The target is ABC-three component system middle component 6 from an unclassified Microbacterium, possibly a single domain of that protein. The site is a mostly helical surface flanked by loops, and the binder is an antibody Fv.

Target sequence: MILPDKYTPASDSLLGQGAQMLADRPTDESTVSETWVRFSARYPDAPFDRFLEAMSLLFMLGAVRFELGTLRWSTHEA

Starting design: VH: QVQLQQSDAELVKPGASVKISCKASGYTFTYFDYHWAKQKPEQGLEWIGYIITFDTDTKYNEKFKGKATLTADKSSSTAYMQLNSLTSEDSAVYFCKRTNKRHWGQGTTLTVSS VL: DIQMTQSPASLSVSVGETVTITCRASENINENVAWYQQKQGKSPQLLVYAAGDLADGVPSRFSGSGSGTQYSLKINSLQSEDFGSYYCQHFDNSPYTFGGGTRLEIK

The two are predicted to dock like this:
């Protein structure tokens, strides 16, 4: 469920969805709402609560932080 | 079955306002966001804006700021778009939709006639 | 604002032929693109999302592909019911603009 396994592909796992959110991130900043729409575009059946779980995972991993009302993403290249 | 049912066609005079409804059924209304689009006869589609029903956050295409106002009523599972200060340029079919779901609303035809 | 340049604007083809419609985004949209079919007098319906994922109930003769700024919708073995207009739309960041559309006419 959180992790992919033999019966849960990465696209259905929380970790896999969080990784896709990072891959789809804009250059440096975005709003929570814009991030949700992008997530929803990849996972149209996923409810808003699932998006919040994925965001929470990314916060815990240090991949994103909240600064001055916007999301700041870690640099994913280099 | 997942459905978006829009209100009936409207015929209005210039300067009036209209409120188009989009009632959702077959799923939990507050889980998702709702987008609106405009299509003039024999023309392409324009994105108007969205509303996220969870917190009622909205975003508008700059072209429609001041023209369109998006709201939602959680108790009736209905999203609304109000169009103000109508002119003949607002005559079009208006659609509501969810992000990447197969079926859009059926469309609401607005005719602004002097 | 991200621009979606769709081509061709119109196309006349015979039943059984294969068609490719393209959309070019003015910047990378990370596969956040959808394709719609609109039959005359009807609302649009989703065919493809996330560049290559088929919506439920869409025939397998439809497929999407692409990455970065270049995306395509392909229709194999056209059927008479496939005529109409086709549009792309991105969901990278607002405004979520549509392509200009492609009118597909079946001979």

All structures and outcomes here are computed predictions, plausible but not verified by measurement. Numbering is sequential along each chain. Antibody residues are marked heavy or light, and unmarked residues belong to the target. Each mutant is built on and compared with the baseline, the best design up to that point.

## Mutant 1

Heavy F32A/R98H/T99I ranks level with the starting design and is not kept. In CDR-H1, alanine gives up the ring's packing on W36 and P47. In CDR-H3, histidine loses a hydrogen bond to the P44 backbone, while isoleucine covers S40 and A41 as threonine did. The contacts do not explain why these losses cost nothing overall.

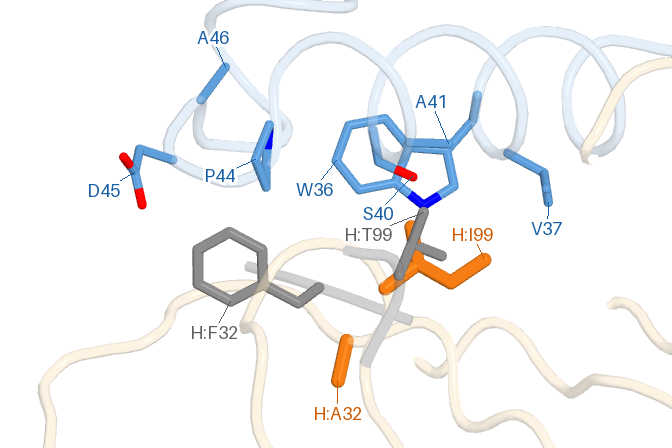
Heavy T99I and F32A near W36, S40 and A41, with old side chains in gray, new ones in orange and target residues in blue. These views use one predicted model apiece and draw its polar contacts as dashes; some don't hold up in repeat predictions, and the text doesn't count them.

## Mutant 2

Heavy D33Q/K101I with light N30D is predicted to boost binding and becomes the baseline. The longer, neutral heavy Q33 trades contact with W36 for packing on V37 and a hydrogen bond to S40, and heavy H35 also meets V37. Heavy I101 forfeits a salt bridge with D45. Light D30 stops packing on D24 but keeps its backbone hydrogen bond to R42. Better coverage of V37 may outweigh the losses.

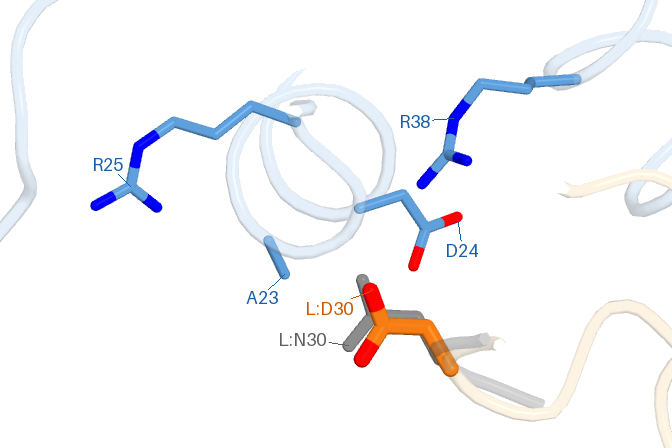
Light N30D near A23, D24, R25 and R38.

## Mutant 3

Heavy I52V/N100Q scores far below the baseline and is discarded. The shorter valine in CDR-H2 no longer packs on S33 and W36. Glutamine in CDR-H3 loses both the hydrogen bond to the A41 backbone and the packing on P44, and heavy R98 also releases P44. An extra methylene may misplace the amide and unsettle the loop.

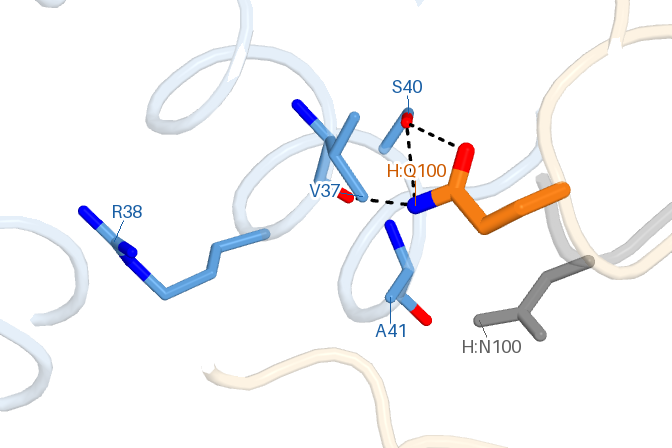
Heavy N100Q near V37, R38, S40 and A41, with the old binder superimposed on the new pose.

## Mutant 4

Heavy I52V with light D30N/D92Y/N93T ranks better, and all four mutations carry forward. Light Y92 in CDR-L3 retains the backbone hydrogen bond to R38, adds one to the R25 backbone, and lays its ring against P26 and R38. Light N30 bonds to the A23 backbone, light T93 only grazes the target, and heavy V52 still packs on W36. The new aromatic surface is a plausible source of the gain. Since heavy I52V is tolerated here, heavy N100Q is the likelier liability in mutant 3.

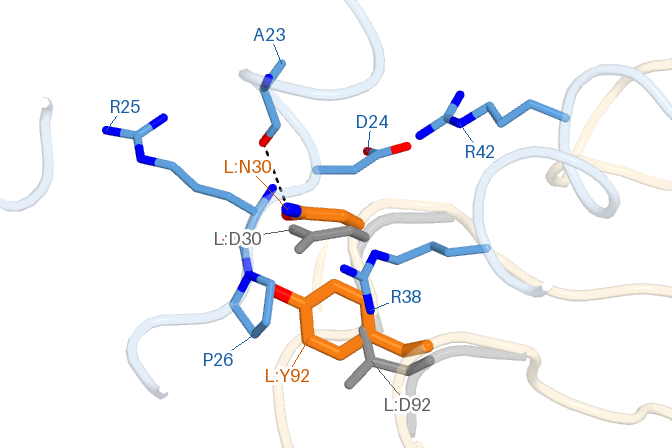
Light D92Y and D30N near A23, R25, P26, R38 and R42.

## Mutant 5

Heavy F32Y/Y50K/T99S with light E31R is predicted to diminish binding, so the baseline stands. Light R31 replaces a salt bridge to R42 with a likely repulsion. Heavy S99, lacking threonine's methyl group, stops packing on S40 and A41. Heavy K50 still reaches S33 and V37, while heavy Y32 packs on W36 instead of P47. Both the charge reversal and the thinner packing could contribute.

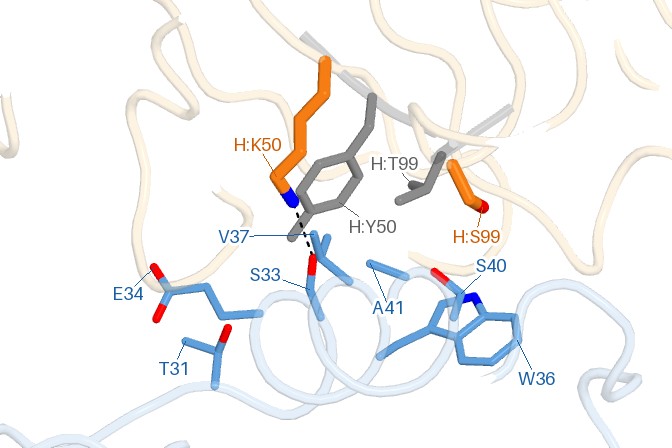
Heavy Y50K and T99S near S33, W36, V37, S40 and A41.

## Mutant 6

Heavy Q33T/Y50F with light N32L/A50M ranks far worse and is dropped. No reliable pose emerges, so the new contacts are unknown. In the baseline, the two heavy residues cover V37 and touch S33 and S40, while the light pair lies loosely beside R42. The cause cannot be assigned to any one mutation.

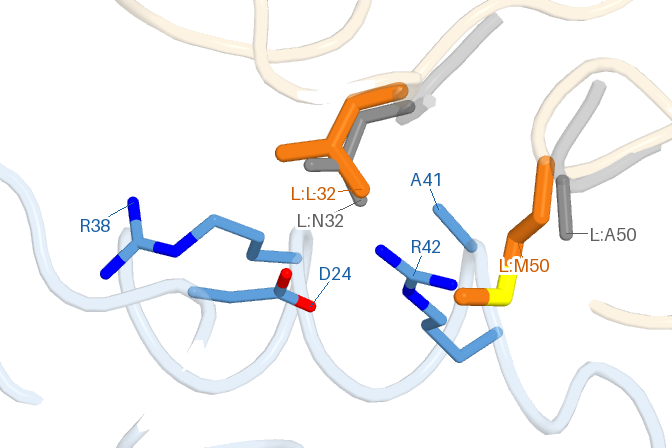
Light A50M and N32L near D24, R38, A41 and R42, with the mutant overlaid on the baseline pose.

## Mutant 7

Heavy V52S with light N30L scores above the baseline and replaces it. Serine exchanges packing on W36 for a hydrogen bond to S33. Nearby, heavy F54 gains packing on V32 and S33, and heavy Q33 bonds to the S33 backbone, although heavy Y31 and F32 leave P47. Light L30 gives up the bond to A23, packs on D24 and keeps its backbone bond to R42. A small polar residue may let CDR-H2 settle closer to the helix.

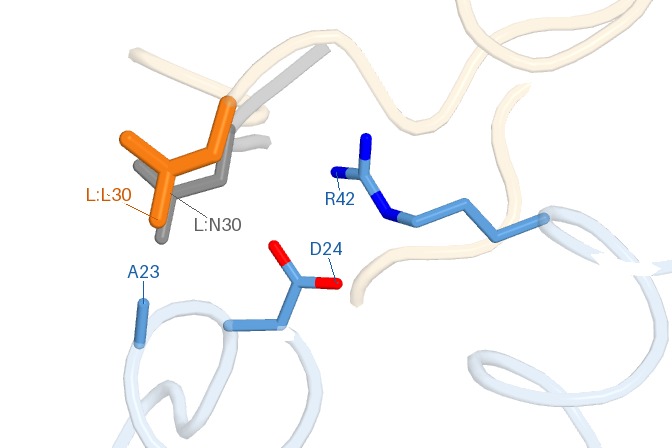
Light N30L near A23, D24 and R42.

## Mutant 8

Heavy D57N/T99I with light Y49F/F91Y is predicted to diminish binding sharply and is set aside. Heavy N57 loses the hydrogen bond to T31. Heavy I99 cannot make the bond that threonine now forms with W36, and packs on V37 and S40 instead. Light F49 keeps P44 but loses R42, and light Y91 no longer packs on V37 or A41. Its added hydroxyl may fit poorly against those nonpolar side chains.

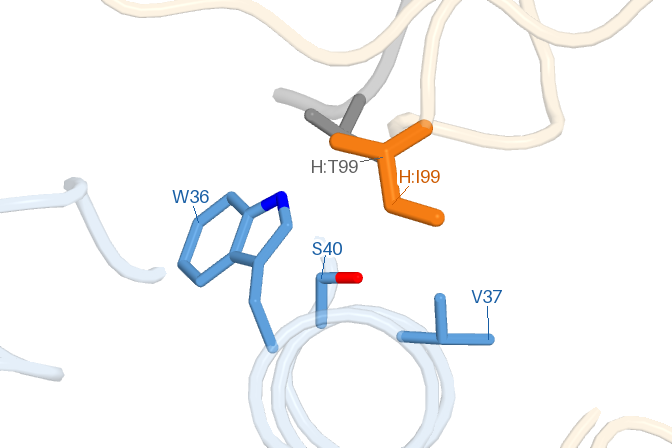
Heavy T99I near W36, V37 and S40.

## Mutant 9

With light Y49K/A50Y, the design falls far below the baseline, which is retained. Both original residues pack on R42, and the framework tyrosine also covers P44. The mutant cannot be placed with confidence. Lysine may be repelled by R42, and a ring may not fit where alanine sat. Both larger residues tried at light 50 accompany an uncertain pose, though neither is tested alone.

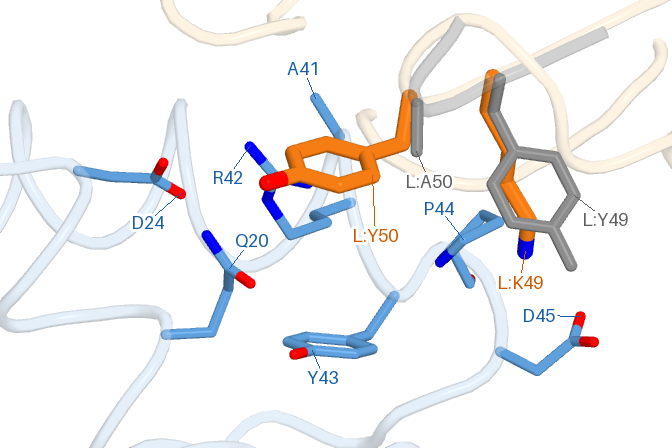
Light A50Y and Y49K near A41, R42 and P44, with the mutant overlaid on the baseline pose.

## Mutant 10

Heavy Q33F with light F91L ranks worse and is not adopted. Heavy F33 packs on S33, W36 and F48 but cannot bond to the S33 backbone as glutamine did. Heavy F54 meanwhile loses S33 and W36, suggesting that the two rings compete for one surface. Light L91 keeps A41 but falls short of V37.

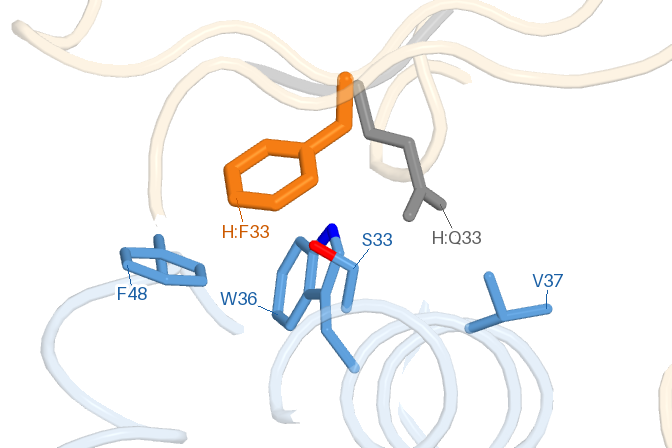
Heavy Q33F near S33, W36, V37 and F48.

## Mutant 11

Heavy H35Y with light E31Q/N32V/Y92F scores below the baseline and is rejected. The bulkier heavy Y35 stops packing on V37. Light F92 preserves the contacts with P26 and the R38 backbone, it and light V32 both pack on R38, and light Q31 remains marginal. The losses lie on the heavy side, including the salt bridge from heavy K59 to E34, so tyrosine may be displacing that part of the interface.

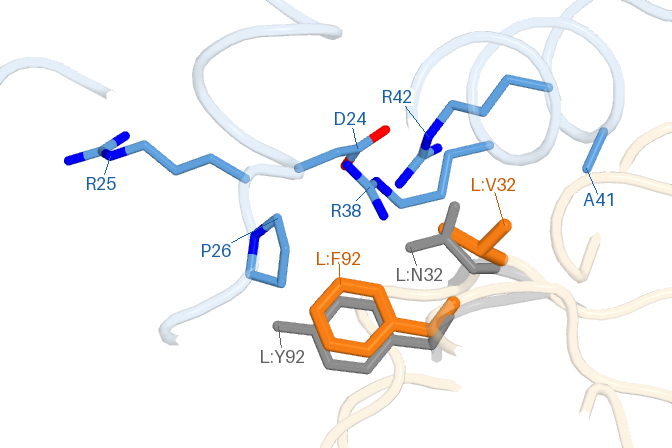
Light Y92F and N32V near P26, R38 and R42.

## Mutant 12

Heavy T30K/D57S/T99N with light L30N leaves predicted binding about the same, and the baseline stays. Heavy 30 has no stable target contact with either side chain. Heavy S57 bonds to S33 in place of T31, and heavy N99 packs on W36 while bonding to S40. Light N30 bonds to D24 and the A23 backbone. These polar contacts may offset the packing that heavy F54 loses on S33 and W36.

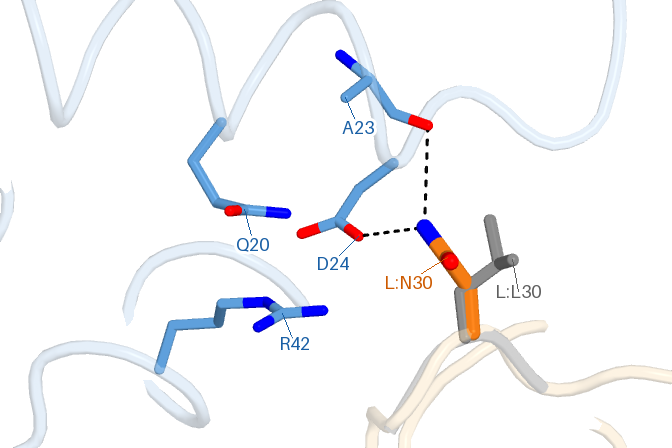
Light L30N near A23, D24 and R42.

## Mutant 13

A much worse rank follows heavy D57S with light F91L/Y92G/Y96M, and none is kept. CDR-L3 loses its rings together: light L91 releases V37, and light G92 loses both P26 and the bond to R38, although light M96 still packs on V37. Heavy S57 only brushes S33. Because mutant 12 tolerates that serine, the stripped CDR-L3 is the more probable cause.

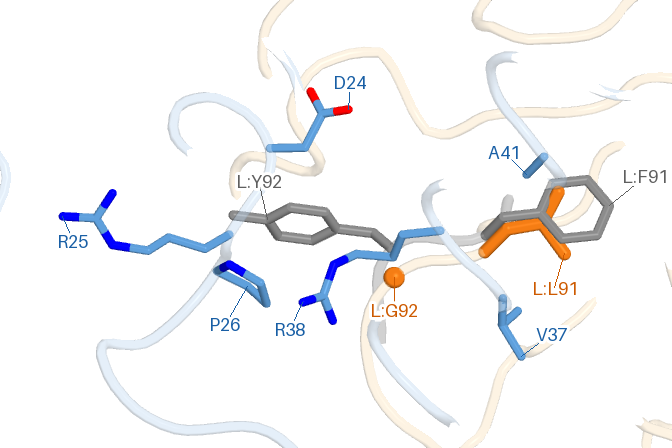
Light F91L and Y92G near P26, V37, R38 and A41.

## Mutant 14

Light L30D/F91R/Y96D is predicted to diminish binding greatly and goes no further. Light D30 gains a salt bridge with R42 but sits near the like-charged D24. Light R91 and D96 both give up packing on V37, and light Y92 and T93 slip off P26. Aspartate at light 30 was part of the improved mutant 2, so placing charges around the hydrophobic V37 is the likelier problem.

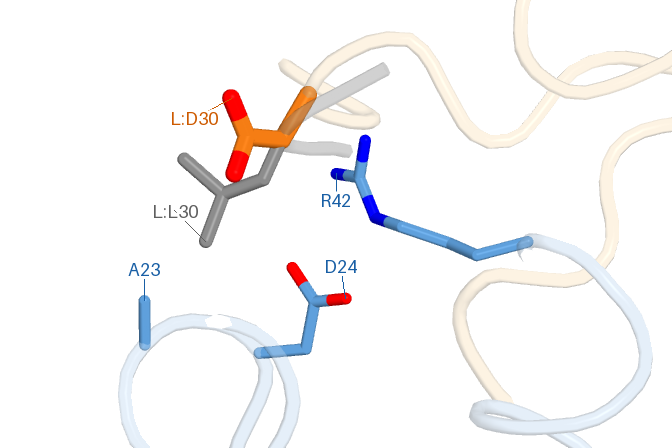
Light L30D near A23, D24 and R42.

## Mutant 15

Heavy F32D/D57A scores on a par with the baseline and does not replace it. Heavy F32 has no lasting target contact by this stage, and aspartate merely skims W36. Heavy A57 loses its hold on T31 and S33, and heavy K59 loses its salt bridge with E34. Removing an acidic side chain from beside E34 may compensate.

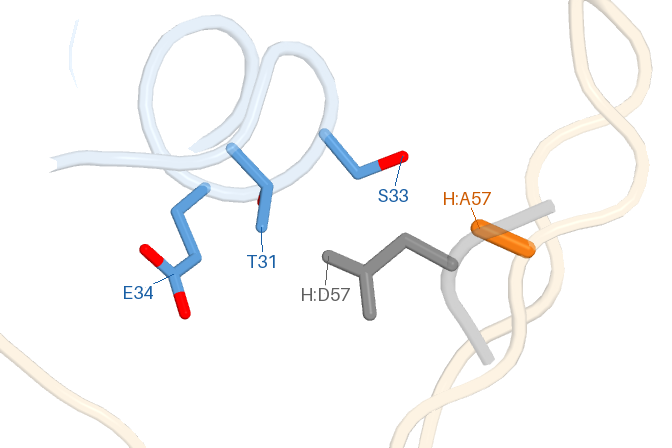
Heavy D57A near T31, S33 and E34.

## Mutant 16

Heavy Y31F/D55E with light Y92K ranks worse, leaving the baseline in place. Heavy F31 keeps F48 and adds a backbone bond to W36. The longer heavy E55 packs on V32 and still bonds to S33, but no longer to its backbone, and heavy D57 loses T31. Light K92 keeps the backbone bond to R38 but abandons P26, and its charge may suit this arginine-lined edge poorly.

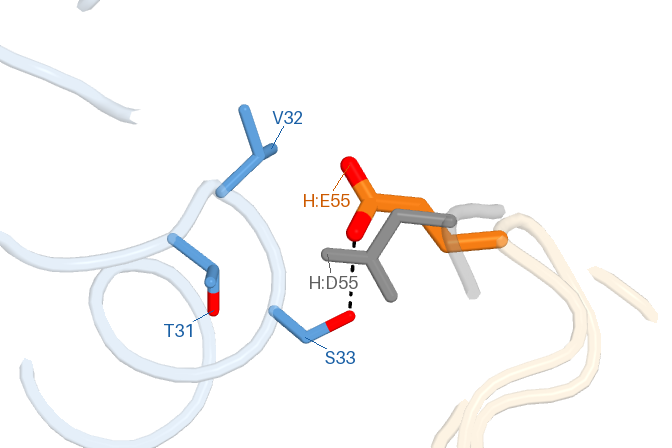
Heavy D55E near T31, V32 and S33.

## Mutant 17

Light Y49F/Y96L ranks alongside the baseline and is not carried forward. Light F49 packs on R42 and P44 as tyrosine did, and light L96 still covers V37. Both positions appear to need nonpolar surface more than a hydroxyl, which also makes light Y49F an unlikely sole cause of the drop in mutant 8.

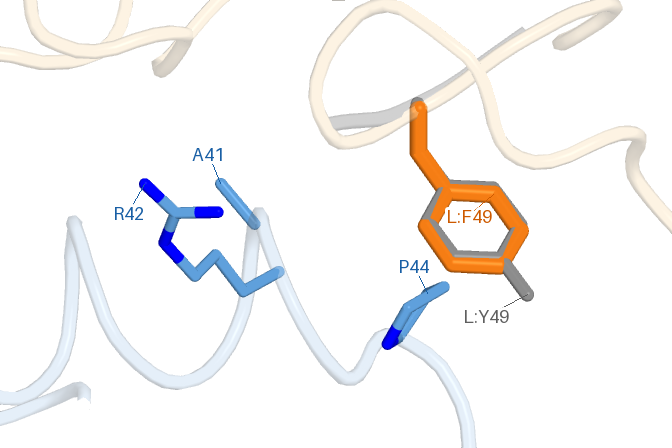
Light Y49F near A41, R42 and P44.

## Final design

Mutant 7 is the best design overall, carrying heavy D33Q/I52S/K101I and light N30L/D92Y/N93T. It ranks far better than the start, and its interface is predicted with confidence.

Final sequence: VH: QVQLQQSDAELVKPGASVKISCKASGYTFTYFQYHWAKQKPEQGLEWIGYISTFDTDTKYNEKFKGKATLTADKSSSTAYMQLNSLTSEDSAVYFCKRTNIRHWGQGTTLTVSS VL: DIQMTQSPASLSVSVGETVTITCRASENILENVAWYQQKQGKSPQLLVYAAGDLADGVPSRFSGSGSGTQYSLKINSLQSEDFGSYYCQHFYTSPYTFGGGTRLEIK

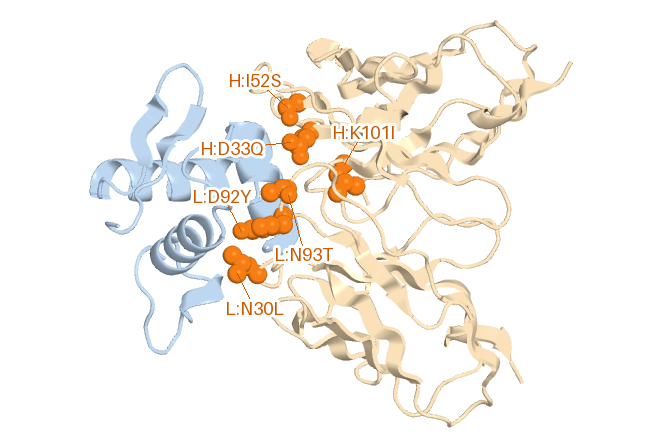
The final complex, with the target in pale blue, the binder in pale orange and side chains that differ from the start as orange spheres.

The predictions favor nonpolar cover for V37 and A41. Phenylalanine is preferred at light 91, where every replacement loses V37 packing and appears in a worse mutant. Heavy H35, heavy Y50 and tyrosine or leucine at light 96 complete that cover. Rings also suit light 92 against P26, light 49 against R42 and P44, and heavy 54 against W36 and F48.

Around S33, the favored residues are hydrogen-bonding ones: heavy Q33, S52 and D55. Heavy T99 and N100 hold W36 from CDR-H3. Light 30 keeps its backbone bond to R42 with every side chain tried, while heavy 30, 32 and 57 tolerate some substitution.

Although most mutations are tested only in combination, the predictions argue against charges beside V37, new positive residues near R38 and R42, added bulk at light 50 or heavy 35, a ring at heavy 33 and a longer amide at heavy 100.